# Stepwise replacements in a nanobody against a TonB family protein

The target is a TonB family protein from Accumulibacter sp.

Target sequence: MYGGAAAREVDAADSRSGAATPGTAISADDLRQYRVDLAIASRRFKRYPVLARERGWEGRVEVAVTVSAWQPRPQLSLFRSSGHAALDQQAVAMLEQASASTALPAGLKGRDFRLLLPVDFMLDDDR

Starting nanobody, numbered sequentially along the chain: QVQLQESGGGLVQPGGSLRLSCSASGSSSIFDIMGWYRQALGKQRELVANISKDGNAYYIDSVKGRFTISRDNAKNMVYLQMNSLKPEDTAVYFCNAPQRVSGFYWVFLDYWGQGTQVTVSS

Predicted structure:
Amino acid sequence: MYGGAAAREVDAADSRSGAATPGTAISADDLRQYRVDLAIASRRFKRYPVLARERGWEGRVEVAVTVSAWQPRPQLSLFRSSGHAALDQQAVAMLEQASASTALPAGLKGRDFRLLLPVDFMLDDDR
Amino acid sequence: QVQLQESGGGLVQPGGSLRLSCSASGSSSIFDIMGWYRQALGKQRELVANISKDGNAYYIDSVKGRFTISRDNAKNMVYLQMNSLKPEDTAVYFCNAPQRVSGFYWVFLDYWGQGTQVTVSS
């Protein structure tokens, strides 16, 4: 099931007021599109770290993309480790590069939210 | 709807202590993580400390050993004990709780308190 069936809005906190009361609802379609755009843009920056390949390390990294009304660019950070620092660092770095070339949709500008993007490192990656 | 309320800020001399508290209401589940950010005049808001529902705490280097974050899951409270305060700790301190959106395992909404002023000066 792709995003069309889940085009409901999500509530957003109004960051300027400091209160948890949502201001204007954020479009679920905008969130999905931004997440997809980041994932697509990140592909060209993905590299399997040499050390990790030599050691046979695999895993999933979850990267947080934090959008805040007070910051000019989204911030990328580790949300959940793969268990291997080399994989974690590459995942964050590739999404940092992707975010620099990915426009924040107009409906998400000035909003506070956090997205998770998974990055999988699998040595048998033709499957 | 999620509401966060801070208390415990004030004016204190260098070397003094303050304890910040934050209550969260309007959520039927425990937040995965809660934390404190601060914003000094003319600067961007920065993380100070956060703590997972399992009690794992993280601190920025400038506060390690001086600040202690804790939480009470049953009361949906988070606390920041600030000891050995320095003038550079002067800021508005904000409570933060990212809430997972129902039906969207990959999006969180950040909720913020109104902020409580901490001023460290002689």

Every structure and binding outcome described here is predicted by computation, not measured.

## Step 1: Ser102→Trp/Leu109→Ile

Is the Ser102→Trp/Leu109→Ile variant predicted to bind better than, worse than or about as well as the starting design?

Result: About as well. Both positions lie in the binder's CDR3 loop. Ser102 makes a backbone hydrogen bond to target Arg8, while tryptophan finds no lasting partner. Leu109 rests against target Asp11, while isoleucine only grazes target Ile26 and Asp112. The binder also moves, and its Val101 leaves target Val10. These contacts appear dispensable, and the starting design remains the current lead.

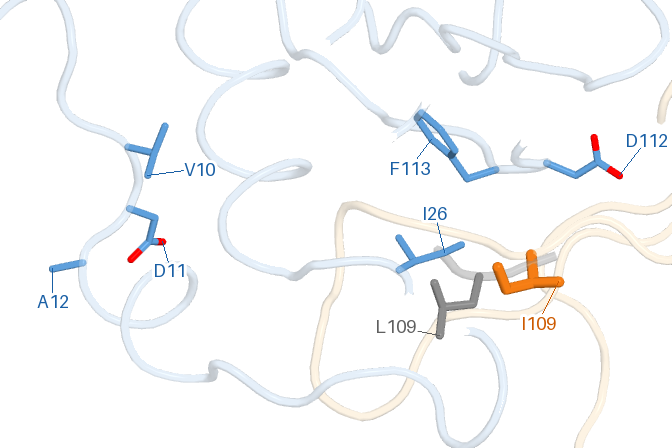
Leu109→Ile near target Asp11, Ile26 and Asp112, with the old side chain gray, the new one orange and target residues blue. Here and below, any dashes link polar atoms that lie close in one sampled model; the discussion ignores those that don't recur across predictions.

## Step 2: Val101→Glu/Phe108→Val/Asp110→Gly

Does Val101→Glu/Phe108→Val/Asp110→Gly in CDR3 raise predicted binding?

Result: It doesn't; it lowers it, and the variant cannot be placed reliably on the target. In the current lead, Val101 touches target Val10, Phe108 lies against target Phe79 and Leu116, and Asp110 forms a salt bridge with target Arg114. Shrinking an aromatic ring, removing that bridge and adding charge at a nonpolar contact could each contribute. None of the replacements is kept.

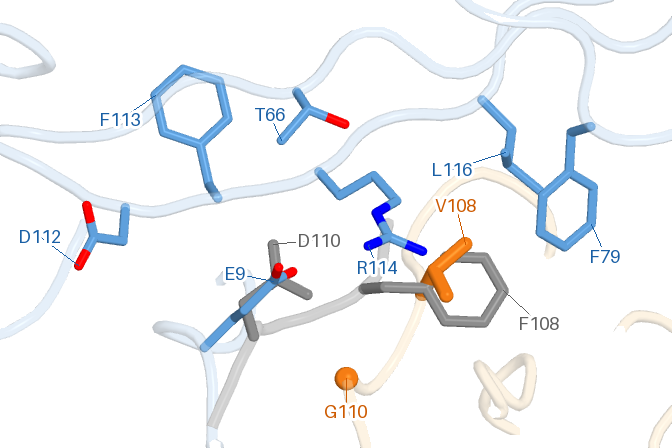
Phe108→Val/Asp110→Gly near target Phe79, Arg114 and Leu116.

## Step 3: Gly103→Asn/Asp110→Lys

Is any binding benefit expected from Gly103→Asn/Asp110→Lys in CDR3?

Result: None. The pair is a predicted liability, with no dependable binding position, and is dropped. Gly103 only brushes target Arg8, but Asp110 pairs with target Arg114. Lysine there may turn attraction into repulsion, although losing glycine's flexibility could also matter.

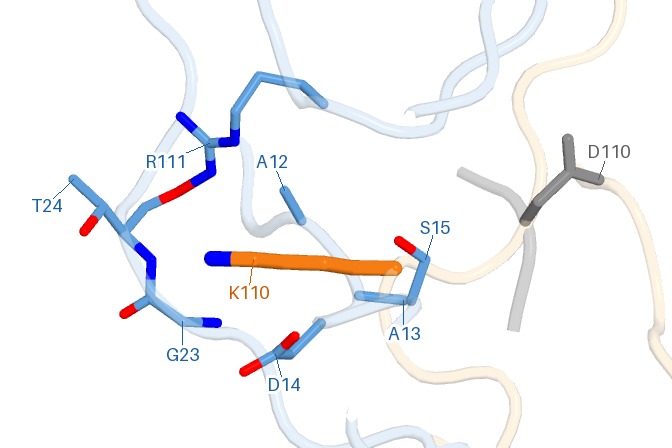
Asp110→Lys, with the variant overlaid on the earlier design's pose, near target Asp14, Ser15 and Arg111.

## Step 4: Tyr105→Asn

Does Tyr105→Asn leave the binder's predicted affinity intact?

Result: Yes, it is essentially intact. This CDR3 tyrosine only skims target Arg35 and Leu116, and asparagine still skims Leu116, so the ring probably contributes little. The binder moves and its Val101 again leaves target Val10. The current lead is unchanged.

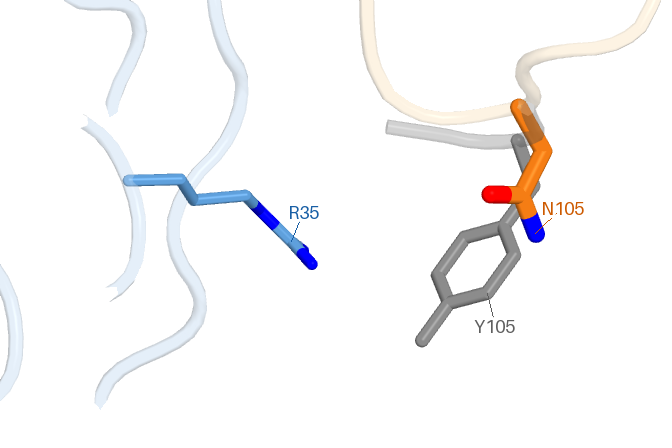
Tyr105→Asn beside target Arg35.

## Step 5: Val107→Leu/Leu109→Ile

What does Val107→Leu/Leu109→Ile in CDR3 do to predicted affinity for the target?

Result: It raises it. Val107 hardly reaches target Leu31, Arg114 and Leu115, whereas the longer leucine settles against target Val10 and the helix residue Leu31. Position 109 trades target Asp11 for Ala13, and binder Phe108 gains side-chain contact with target Arg114. Better nonpolar packing is a plausible cause, though neither replacement is tested alone. Both enter the current lead.

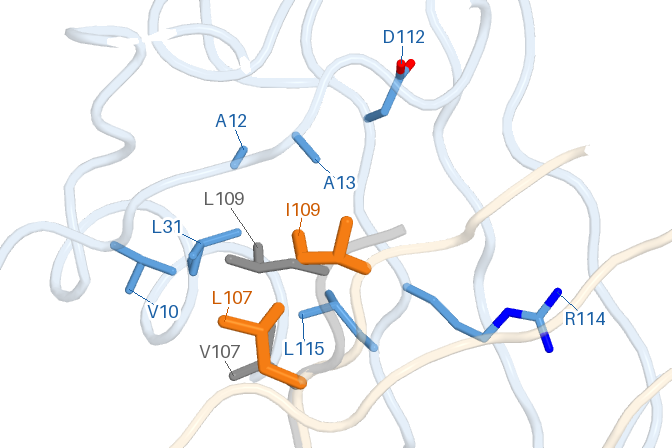
Val107→Leu/Leu109→Ile near target Val10, Ala13 and Leu31.

## Step 6: Tyr58→Phe/Phe104→Leu

Does the Tyr58→Phe/Phe104→Leu variant represent a predicted improvement in binding?

Result: No, a regression. Position 58, in CDR2, touches target Leu78 with or without its hydroxyl. In CDR3, Phe104 lies against target Val10 and Ala28, while leucine holds no stable contact. The missing ring is the likelier cause, though the replacements are not separated. Neither is kept.

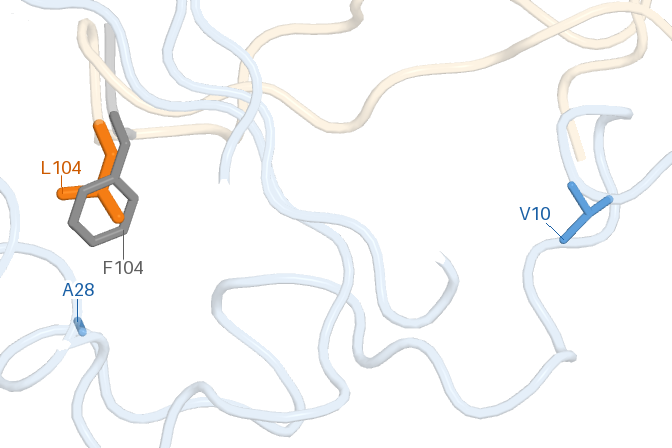
Phe104→Leu near target Val10 and Ala28.

## Step 7: Leu107→His

Against the current lead, is Leu107→His predicted to be better, worse or a tie?

Result: Worse. Leucine sits against target Val10 and Leu31, and the more polar histidine appears ill suited to that patch, making no persistent contact. As the binder moves, its Tyr37 and Asn96 lose hydrogen bonds to target Arg114, and its Phe104 leaves target Ala28. Binder Asp32 gains a salt bridge to target Arg80 and binder Asn56 a hydrogen bond to target Ser81, but binder Lys53 comes close to the like charge of Arg80. Leu107 stays.

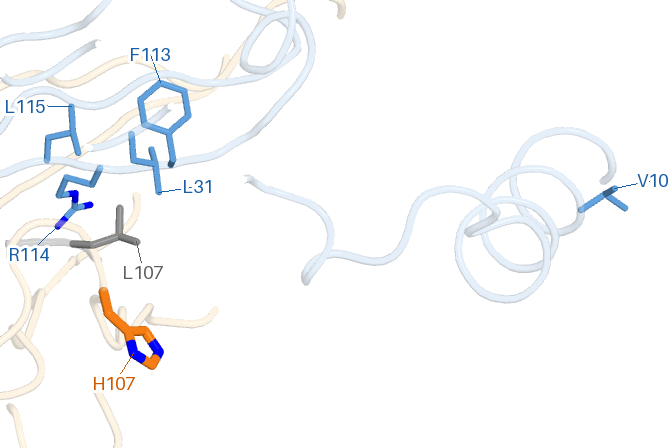
Leu107→His near target Val10, Leu31 and Phe113.

## Step 8: Asp110→Leu

Does Asp110→Leu raise predicted binding?

Result: It does. Leucine gives up the salt bridge to target Arg114 but lies against target Asp112, Phe113 and Arg114, and its backbone hydrogen-bonds to that of Asp112. In the adjusted pose, binder Leu107 reaches target Phe113 and binder framework Trp112 meets target Asp112. Binder Ile33 leaves target Phe79, and binder Asn96 and Pro98 loosen from target Arg114.

A closer fit along the target strand seems to outweigh the ion pair, which may be worth little when exposed to water. Leu110 joins the current lead.

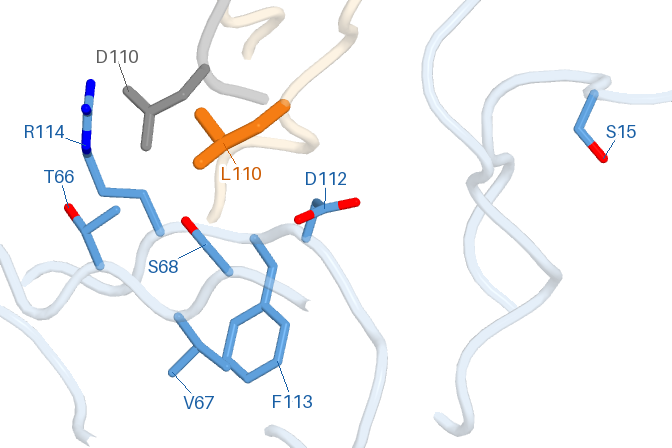
Asp110→Leu near target Asp112, Phe113 and Arg114.

## Step 9: Leu107→Ile/Phe108→Gly/Leu110→Met

Is there any predicted binding benefit from Leu107→Ile/Phe108→Gly/Leu110→Met?

Result: None. It is a severe liability in the prediction and is discarded. Glycine keeps the backbone hydrogen bond to target Arg114 but loses the ring's contacts with target Phe79, Arg114 and Leu116. Ile107 retains target Leu31 and adds a backbone hydrogen bond to Arg114, but leaves Val10 and Phe113. Met110 keeps its backbone bond and trades target Arg114 for Thr66.

The binder moves, its Trp112 leaving target Asp112, while its Asp32 and Ile33 meet target Phe79 and its Gln44 meets target Pro72. Removing the ring is the main suspect, but its effect is not isolated.

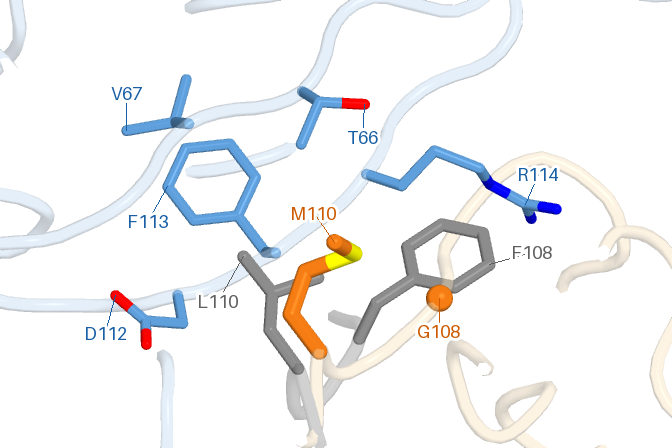
Leu110→Met/Phe108→Gly, with the old binder overlaid on the new pose, near target Thr66, Phe113 and Arg114.

## Step 10: Ile109→Lys

Does predicted affinity remain intact after Ile109→Lys?

Result: No, it drops. Isoleucine touches target Val10 and Ala12; lysine keeps Ala12 and forms a salt bridge with target Asp11. The binder is displaced, however. Its Gln44 reaches target Pro72, while its Leu110 loses the backbone bond to target Asp112 and its Trp112 leaves that same residue. The new ion pair apparently fails to pay for these losses, so Ile109 stays.

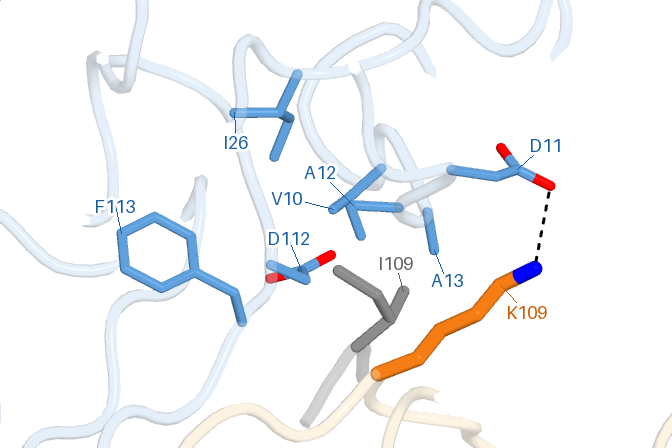
Ile109→Lys near target Val10, Asp11 and Ala12.

## Step 11: Pro98→Trp/Tyr105→Asp/Ile109→Asn

What does Pro98→Trp/Tyr105→Asp/Ile109→Asn in CDR3 do to modelled affinity?

Result: It lowers it, and the binder docks differently. Trp98 presses against target Arg114, which proline only grazes, and position 105 remains peripheral. Asn109 loses isoleucine's contacts with target Val10 and Ala12. That would fit a preference for a nonpolar residue at 109, but the other replacements may share the cost. The current lead stands.

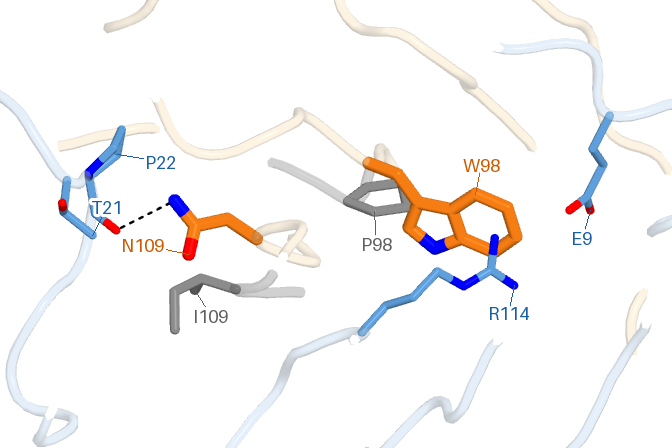
Ile109→Asn/Pro98→Trp, with the old binder overlaid on the new pose, near target Glu9, Thr21, Pro22 and Arg114.

## Step 12: Pro98→Val

Is the Pro98→Val variant a predicted improvement in binding?

Result: Yes, an improvement. The contacts do not explain it: both residues only brush target Arg114, and as the binder moves its Leu107 loses target Val10 and Phe113. Removing proline's backbone constraint may let CDR3 settle more comfortably. Val98 is carried into the current lead.

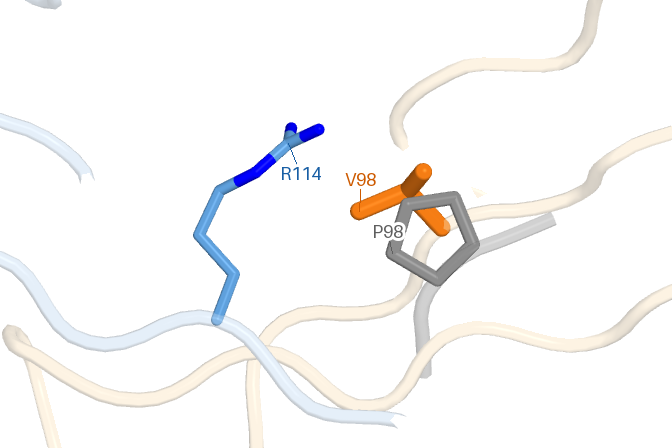
Pro98→Val, with the old binder overlaid on the new pose, beside target Arg114.

## Step 13: Val98→Lys/Leu110→Val

How does Val98→Lys/Leu110→Val compare in predicted binding: better, worse or a tie?

Result: Far worse, with no credible placement on the target. Lysine puts positive charge at a position bordering target Arg114, and valine shortens the side chain that lies along target Asp112, Phe113 and Arg114. Either could be harmful, and neither is kept.

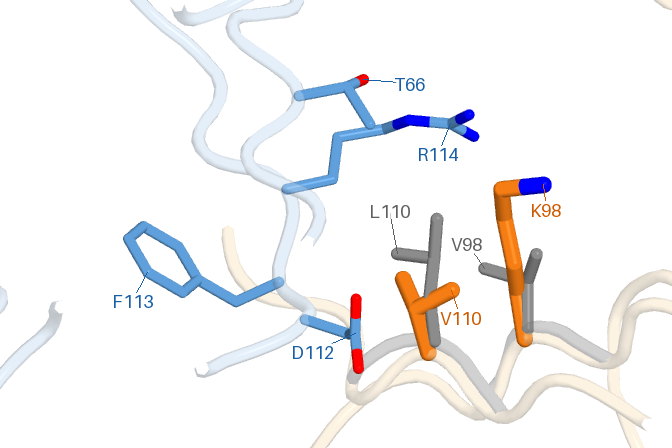
Leu110→Val/Val98→Lys, with the variant overlaid on the earlier design's pose, near target Asp112, Phe113 and Arg114.

## Step 14: Leu110→Thr

Is Leu110→Thr expected to raise binding?

Result: No, it is expected to lower it. The binder shifts, and threonine retains only target Phe113, losing leucine's contacts with Asp112 and Arg114 and the backbone bond to Asp112. A short, polar side chain probably covers too little of this surface. Leu110 stays.

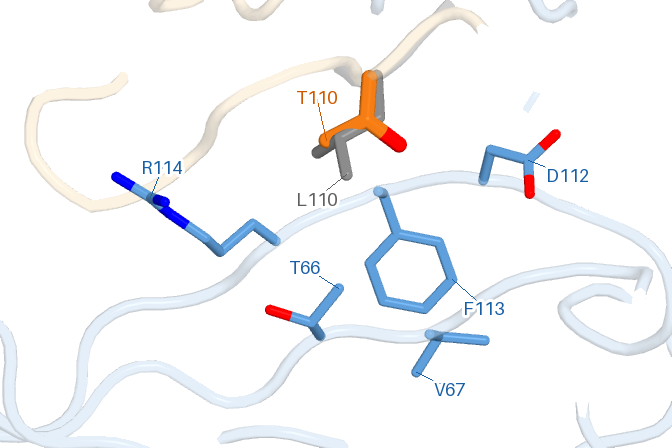
Leu110→Thr near target Asp112, Phe113 and Arg114.

## Step 15: Leu110→Phe

Does Leu110→Phe bring any predicted binding benefit?

Result: None. It is a large predicted liability. Phenylalanine keeps leucine's partners and backbone bond and also reaches target Thr66, so the contacts alone do not account for the loss. The binder does move, suggesting that the rigid ring is awkward to accommodate. The current lead keeps leucine.

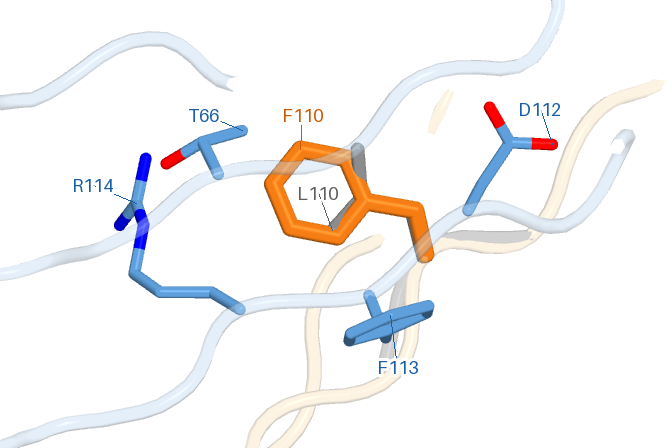
Leu110→Phe, with the old binder overlaid on the new pose, near target Thr66, Asp112, Phe113 and Arg114.

## Step 16: Tyr105→Ile/Ile109→Pro

Does Tyr105→Ile/Ile109→Pro leave modelled affinity intact?

Result: No, it drops sharply, and no trustworthy complex emerges. Both original residues make only light contact, Tyr105 with target Arg35 and Leu116, and Ile109 now with target Ile26, Asp112 and Phe113. Position 105 tolerates asparagine, so suspicion falls on proline, which could distort the backbone between binder Phe108 and Leu110, both hydrogen-bonded to the target. The pair is dropped.

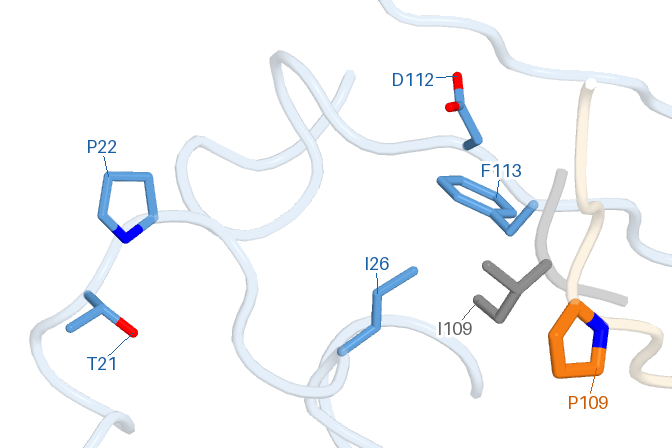
Ile109→Pro near target Ile26, Asp112 and Phe113.

## Step 17: Ile33→Thr/Val101→Ala/Ile109→Phe

What effect does Ile33→Thr/Val101→Ala/Ile109→Phe have on predicted affinity?

Result: It raises it. Positions 33 in CDR1 and 101 in CDR3 have no sustained target contact before or after. With some movement of the binder, Phe109 rests against target Ile26, which isoleucine only grazes. That nonpolar contact is a plausible source of the gain, but indirect effects of the other replacements cannot be excluded. All three enter the current lead.

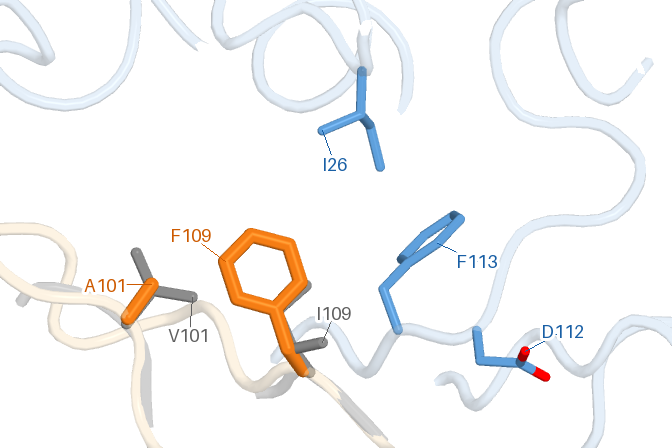
Ile109→Phe/Val101→Ala, with the old binder overlaid on the new pose, near target Ile26, Asp112 and Phe113.

## Step 18: Gly103→Phe/Tyr105→Asp/Leu110→Val

Does the Gly103→Phe/Tyr105→Asp/Leu110→Val variant improve predicted binding?

Result: No, it is a regression. Phe103 gains only a glancing contact with target Glu9, and Asp105 remains peripheral. Val110 keeps target Asp112 and Phe113 but loses Arg114 and the backbone bond to Asp112. The binder moves, its Phe109 leaving target Ile26 while its Phe104 meets target Ala28 and its Trp106 meets target Leu116. The losses at 110 resemble those with threonine, though valine is not tested alone. The current lead stands.

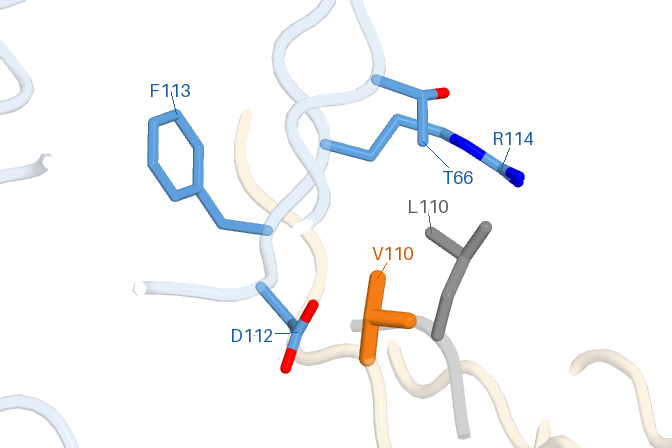
Leu110→Val near target Asp112, Phe113 and Arg114.

## The overall best design

The design from step 17 is the best, carrying Ile33→Thr/Pro98→Val/Val101→Ala/Val107→Leu/Leu109→Phe/Asp110→Leu. It is predicted to bind far better than the start, with a confidently modelled interface.

Final sequence: QVQLQESGGGLVQPGGSLRLSCSASGSSSIFDTMGWYRQALGKQRELVANISKDGNAYYIDSVKGRFTISRDNAKNMVYLQMNSLKPEDTAVYFCNAVQRASGFYWLFFLYWGQGTQVTVSS

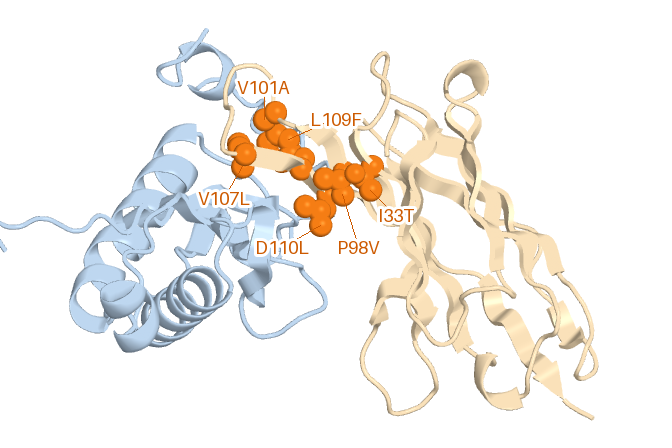
The whole final complex, with the target pale blue, the binder pale orange and side chains that differ from the start shown as orange spheres.

## What this target wants from a binder

The predictions favor a largely nonpolar CDR3 whose backbone pairs with the target, binder Trp106 bonding to target Leu116, Phe108 to Arg114 and Leu110 to Asp112. Aromatic rings appear to suit the binder at 104, against target Ala7 and Arg32, and at 108, against target Phe79, Arg114 and Leu116. Binder Trp106, never varied, covers target Leu31, Arg32, Arg35 and Leu115. From the framework, Arg45 and Trp112 rest on target Trp70, with Trp112 also touching target Asp112.

Among the binder residues tried, the predictions favor leucine at 107 against target Leu31, a hydrophobic residue such as phenylalanine at 109 against target Ile26, and valine at 98. Position 110 seems to need leucine's particular size and shape, since aspartate, threonine and phenylalanine all do less well.

The predictions disfavor histidine at 107, lysine at 109, and trading nonpolar fit for a salt bridge. On the weaker evidence of combined replacements, they also disfavor smaller side chains at 104 and 108, proline at 109, and positive charge at 98 or 110 near target Arg114.